Target, an acyltransferase from Actinomycetota: MFASFGEGSIICHPTTTIFNERYIEIGRGTMIGPNVALSAGMVPGQNCLTSPVVKIGDRCLIGRGSGIVGHLAIEIGNDVWTGHHVYITDQNHGYENPGIPISQQSQPEAPVTIGDGSWLGHGTVVLPGARIGRHVAVGANSVVIGELPDFSVAVGVPARVIKSWSPERGWQRSSD

Starting minibinder, 79 residues: SIEYSEFEFVGDKAVVLLIDENGNEEKVELDLNEPFTDEDIEKFLRLLRKYLEAEYGEYMSEEMIDDKVEVMENFLRAR

Structure prediction before any mutation:
């Protein structure tokens, strides 16, 4: 049972990996597309240290085949839309000890936030510590590793702002 | 009926492409670096609704589709 599952929300079939729902909050009117992985923690039945581990707001659309895999904190605001096959995670693998395989090293975590009204293009990857602001459009196949400010358009690997909005100037291209 | 549907944000463009069973194409691209006319937004939203119906219509009610189209309209008009 989800920690919360708001009225009018749906999870589309077929489902894939969904576990530890008691640490996952989903708002109202949100659609979780088919074949979306939605999980908290490393294994089913784990007692997570944070709650919620994953929070998805109201009126979101999580596109087909995407993954939201939380371990510490992933917070997605309201009115967030993703394309297909978007991957969001707050955990990595440590690599700093060359004497042992990476699979056996620690798995550092950093929270992820995605602000209201943002849009993540098809195939975007959002990595630990990413902070995507409000009303941010992220281009397809981008990788977000840092902060993207409110009211911006970002693309690339790593994603970089190419257009931003301000009240003084309206939308303007970022200069190279 | 729609045989192929695509809605993508590719670089600085938002694209909807629909291809019906006879191979007829409807396509709109909005370049986020350019001002949008009302006509451009209207066409984009009309094609977006068809995309949502084709891609998610078996899951989403008409009301849910309306809500998602409104979310996108607000996004586009905030520019």

The site was a face of target strands and adjoining loops, with W81 and W119 near its middle. Binder helix 1 lay against target M31, L61, R64, W81 and H84, while strand 1 and helix 2 each reached both tryptophans. Binder loop residues met an edge formed by target V153, K163 and W171. All structures and binding changes here were computed, not observed.

## Candidate 1: R79->F

Scored R79->F. Predicted verdict: a gain. The binder's terminal arginine had rested on target W171. Phenylalanine kept that contact, reached target V153 and made a backbone hydrogen bond to W171, so an uncharged ring probably suited this nonpolar patch. This design became the incumbent.

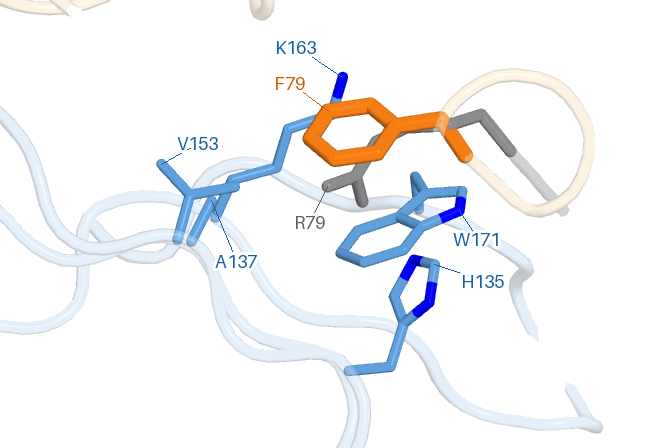
R79->F near target V153 and W171, with the old side chain gray, the new one orange and target residues blue. Here and below, any dashes link polar atoms that lie close in one sampled model; the text goes by what most predictions agree on, which may be fewer bonds.

## Candidate 2: N33->G

With N33->G adopted, the target was predicted to be held more tightly. The loop asparagine had leaned on target R173, whereas glycine only grazed target K163 and W171. However, binder D12 gained salt bridges to K163 and R173, suggesting that a smaller, more flexible residue let these charges meet. The swap was kept.

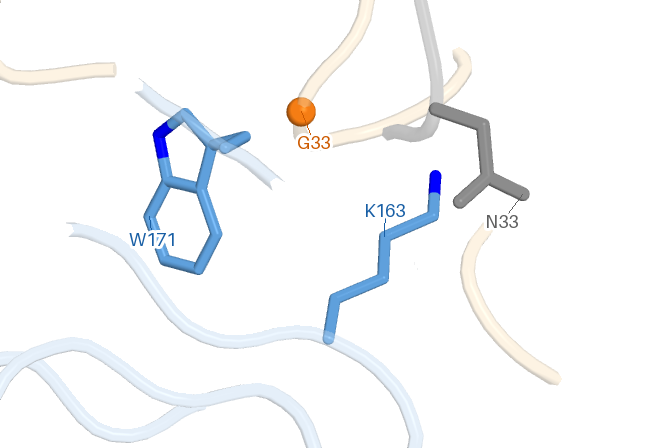
N33->G near target K163 and W171, with the old binder overlaid on the new pose.

## Candidate 3: E8->D, L48->P, Y51->E

Entry for E8->D, L48->P and Y51->E. Predicted outcome: a large loss of affinity. Binder E8, L48 and Y51 had contacted target H122, W81 and H84 respectively, and the new complex could not be placed reliably. Proline may have broken helix 1, but the effects of the swaps were not separated. None was kept.

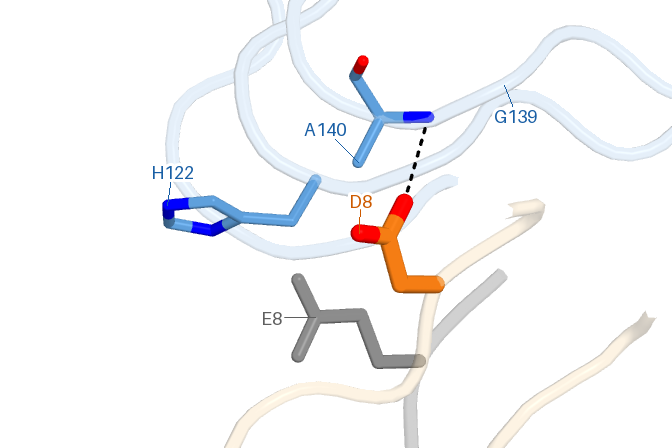
E8->D beside target H122, G139 and A140.

## Candidate 4: M72->E

When M72->E entered the incumbent, modelled binding weakened sharply. Methionine on helix 2 had spanned target W81 and W119. Glutamate touched only W81, and binder F79 lost target V153. Burying a charge between aromatic rings was probably costly, and M72 stayed.

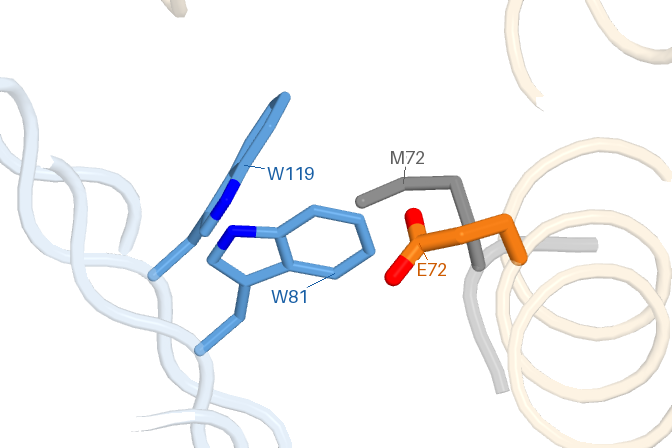
M72->E beside target W81 and W119.

## Candidate 5: F79->L

Carrying F79->L, the computed complex appeared far less stable than the incumbent. The terminal ring had contacted target H135, V153 and W171; leucine gave no dependable pose. Phenylalanine and the earlier arginine both offered a flat group to W171, which may be what leucine lacked. F79 stayed.

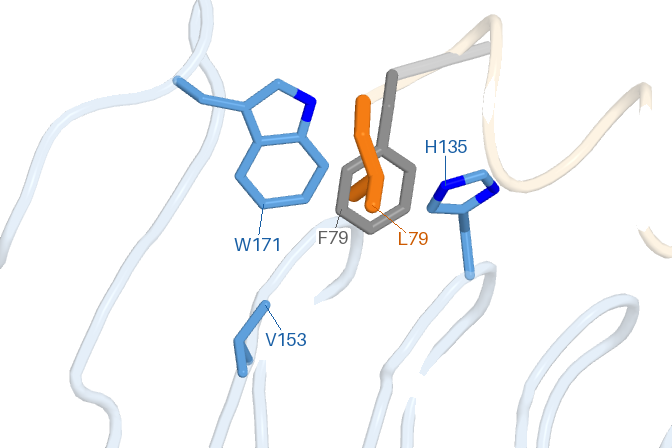
F79->L near target H135, V153 and W171.

## Candidate 6: F75->N

With F75->N, the predicted association seemed to hold. The helix 2 phenylalanine had lain against target W119 and H135, while asparagine merely brushed target D79, G117 and H135. Binder F79 also lost target V153. The contacts did not explain this tolerance, and the incumbent was unchanged.

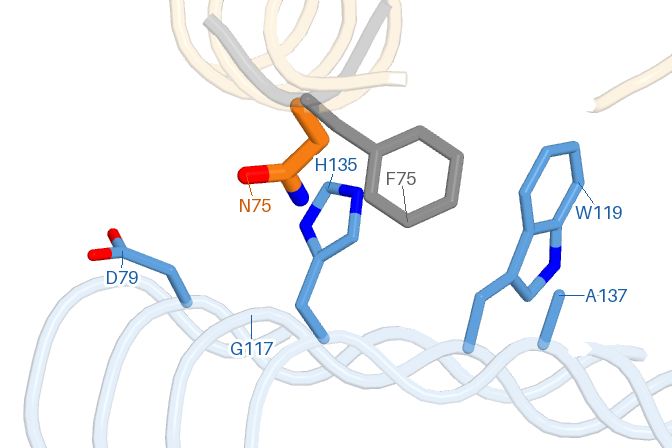
F75->N near target D79, G117, W119 and H135.

## Candidate 7: L52->P

Scored L52->P. Predicted verdict: a heavy loss. Leucine in helix 1 had sat on target W81, and with proline no trustworthy pose emerged. Proline lacks the backbone NH that a helix uses for hydrogen bonding, so it likely distorted this segment. It was dropped.

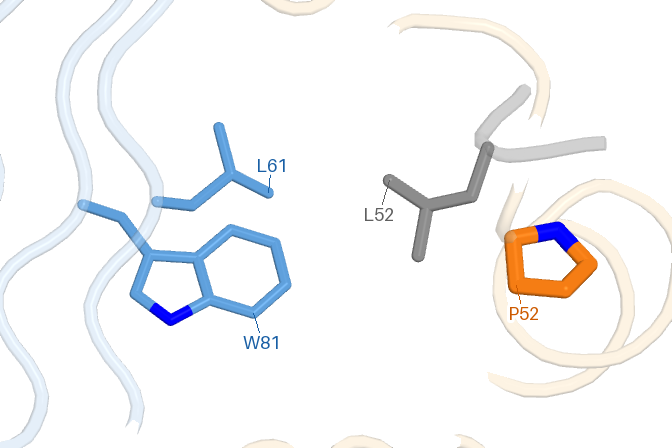
L52->P beside target L61 and W81.

## Candidate 8: L52->F

Were L52->F adopted, the target would be expected to be held much more weakly. The ring kept leucine's contact with target W81 and added target L61. Yet binder E55 and Y56 lost backbone-mediated hydrogen bonds with target R64, and Y56 left target P34. The extra bulk seemed to displace helix 1, and L52 stayed.

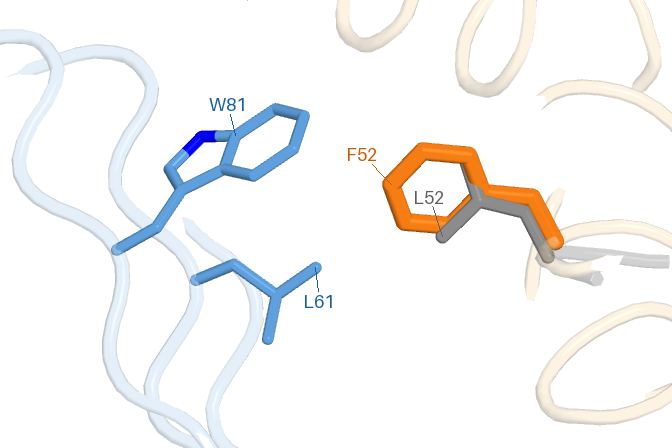
L52->F beside target L61 and W81.

## Candidate 9: L32->K

Entry for L32->K. Predicted outcome: a loss of affinity. The loop leucine had offered only a backbone hydrogen bond to target K163. Lysine retained it, hydrogen-bonded to target H135 and touched target V153 and W171. Binder F79 shifted from V153 to target F151 and W165, losing its backbone bond to W171. Placing a charge in this largely nonpolar patch may have outweighed the new contacts. The swap was dropped.

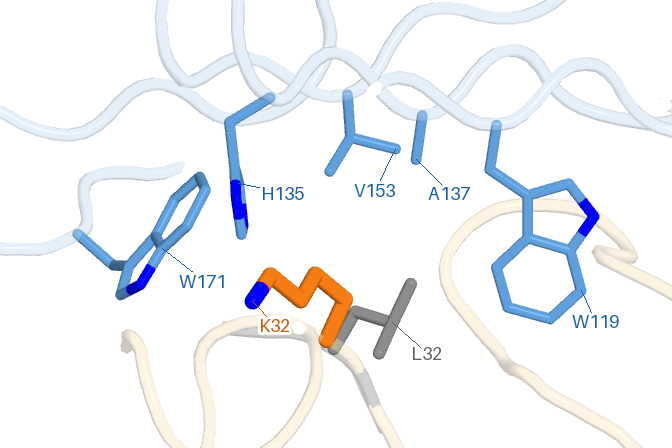
L32->K near target H135, V153 and W171.

## Candidate 10: L32->F

When L32->F was introduced, predicted binding improved. Phenylalanine preserved the backbone bond to target K163 and settled against target W119, V153 and W171, while binder F75 gained target G117. Binder F79 shifted as it had with lysine, so the difference plausibly came from filling the patch with a nonpolar ring. F32 was carried forward.

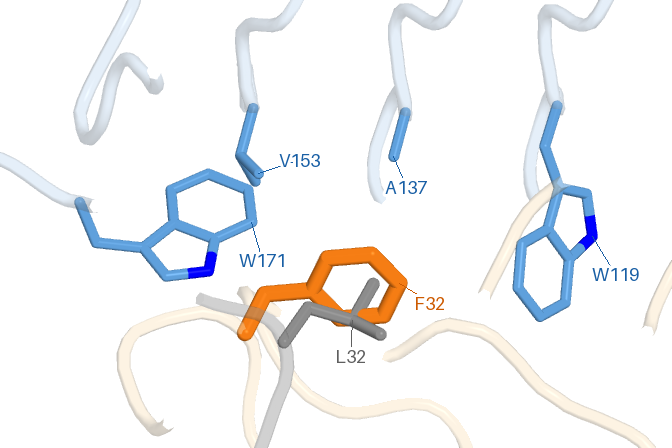
L32->F near target W119, V153 and W171.

## Candidate 11: E8->D, F9->I, K68->M

Carrying E8->D, F9->I and K68->M, the modelled complex appeared much more stable than the incumbent. On strand 1, E8 had hardly reached target H122, whereas D8 lay against it and hydrogen-bonded to its backbone. I9 kept phenylalanine's contacts with target A137, V138 and G139 and the backbone pairing with target A140, and added target W119.

On helix 2, M68 gave up lysine's hydrogen bond to target G29 but stayed on target L61 and W81, and binder M60 also reached L61. A better-fitting strand and the removal of a charge from a greasy surface could both have helped, though no single swap could be credited. All three were kept.

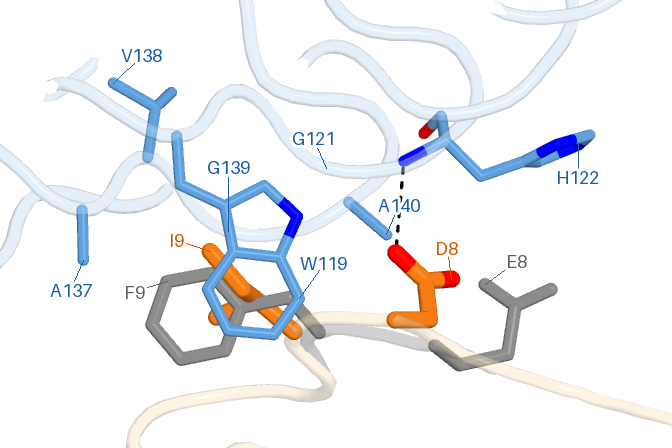
F9->I and E8->D near target W119, H122 and A137 to A140.

## Candidate 12: P35->I

With P35->I, the computed association seemed about the same. Neither residue at this loop position made lasting contact with the target, which probably explained the indifference. P35 stayed.

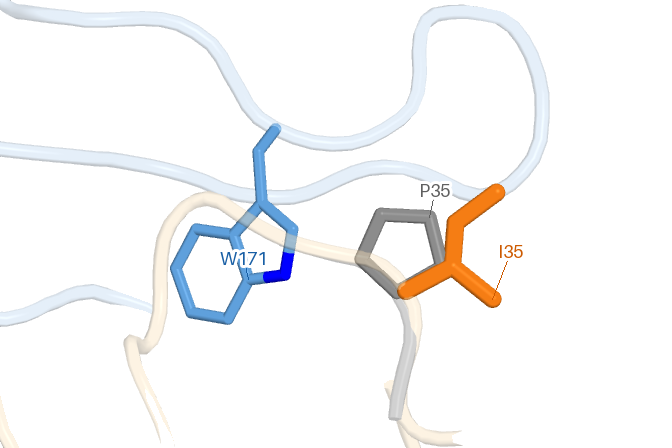
P35->I, shown with target W171.

## Candidate 13: D8->I, G33->E, E34->Y

Scored D8->I, G33->E and E34->Y. Predicted verdict: a large loss. I8 forfeited the hydrogen bond to target H122. In the binder loop, E33 gained a backbone bond to target K163 and a salt bridge with target R173, while position 34 remained peripheral. Binder I9 and F32 lost target V138 and A137 respectively. The new polar links apparently could not offset the looser fit, although blame could not be divided. The set was dropped.

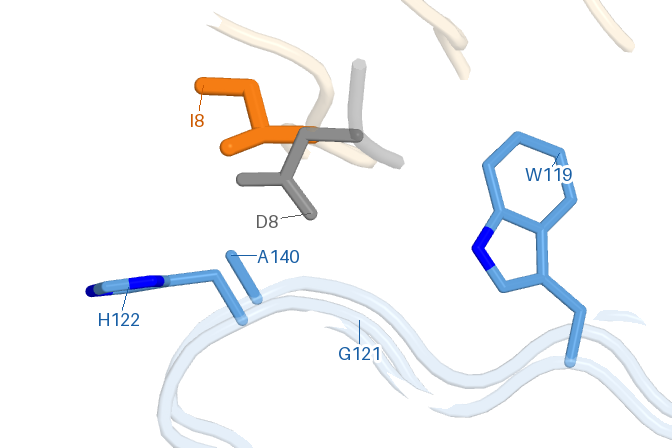
D8->I near target W119, G121, H122 and A140.

## Candidate 14: D8->V

With D8->V alone, the target was predicted to be held more weakly. Valine only skimmed target W119 and H122, and its side chain could not replace aspartate's hydrogen bond to the H122 backbone. That pointed to a need for a polar acceptor here, and D8 stayed.

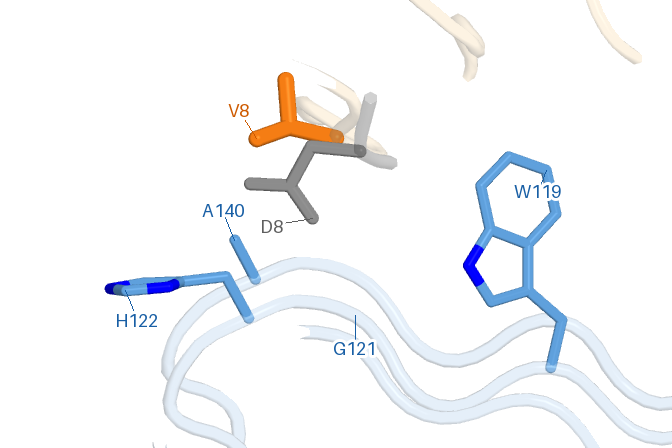
D8->V near target W119, G121, H122 and A140.

## Candidate 15: F32->Y

Entry for F32->Y. Predicted outcome: reduced affinity. Tyrosine covered target A137, V153 and W171, as the incumbent's phenylalanine did, and made a backbone bond to target K163. The contacts offered no clear cause, though partly burying a hydroxyl may have carried a cost. F32 stayed.

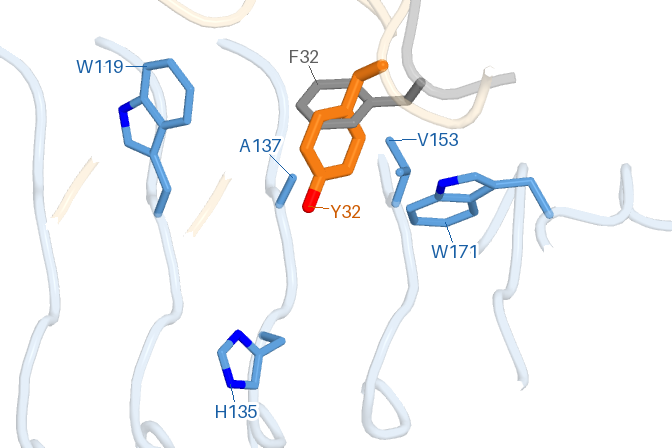
F32->Y near target A137, V153 and W171.

## Candidate 16: F32->H, F44->M, M72->I

When F32->H, F44->M and M72->I were introduced, predicted binding was greatly weakened. H32 kept target V153 and W171 and made a backbone bond to target K163, but lost target A137. In helix 1, M44 lost phenylalanine's faint touch on target W119, while I72 still spanned target W81 and W119. A more polar ring at 32 or altered packing within the binder might have been responsible, but no swap was tested alone. None was kept.

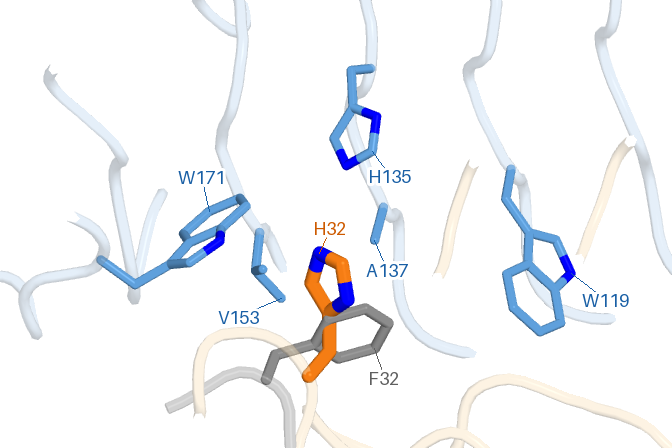
F32->H near target A137, V153 and W171.

## Candidate 17: F7->L

Carrying F7->L, the modelled complex appeared about as stable as the incumbent. Leucine on strand 1 met target W81 and W119 just as phenylalanine had, suggesting that nonpolar bulk sufficed without a ring. F7 was retained.

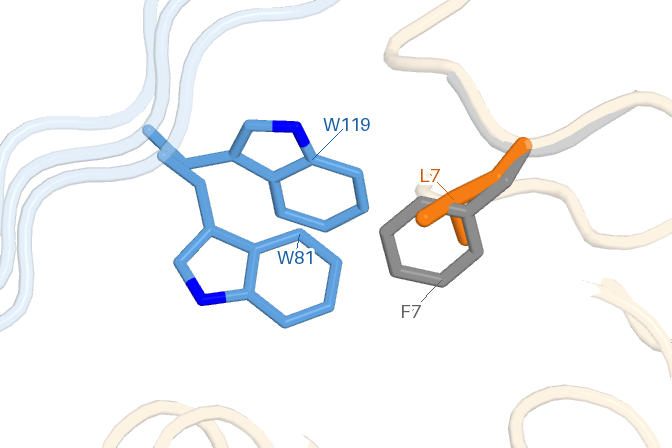
F7->L beside target W81 and W119.

## Best design

The best design carried E8->D, F9->I, L32->F, N33->G, K68->M and R79->F, and was predicted to bind far better than the start, with a confidently modelled interface.

Final sequence: SIEYSEFDIVGDKAVVLLIDENGNEEKVELDFGEPFTDEDIEKFLRLLRKYLEAEYGEYMSEEMIDDMVEVMENFLRAF

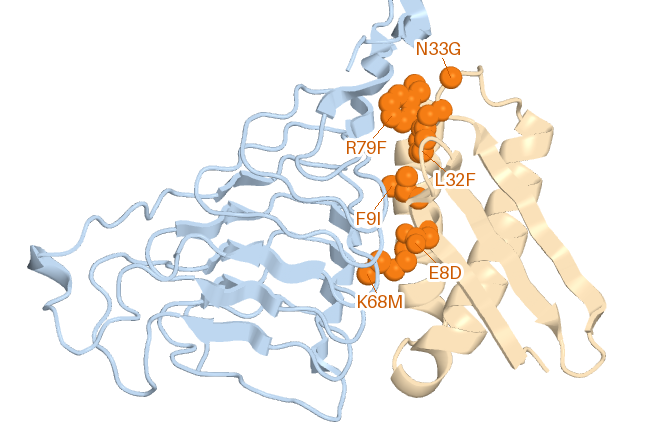
The whole final complex, with the target pale blue, the binder pale orange and side chains that differ from the start as orange spheres.

## What the target wanted

The predictions favored nonpolar cover over target W81 and W119, supplied by binder F7, I9, A14, L48, L52, M68 and M72. At the edge around target V153 and W171, they favored phenylalanine at binder positions 32 and 79. Glycine was preferred at 33, possibly because it let binder D12 reach target K163.

Polar links bordered this core. Binder D8 bonded to the backbone of target H122, the binder backbone at 9 paired with target A140, and binder Y51, E55 and Y56 engaged target H84, with the last two also bonding to target R64.

In the binder, leucine at 7, isoleucine at 35 and asparagine at 75 were tolerated. The predictions argued against lysine or tyrosine at 32, glutamate at 72, valine at 8, leucine at 79, and either proline or a bulky ring at 52.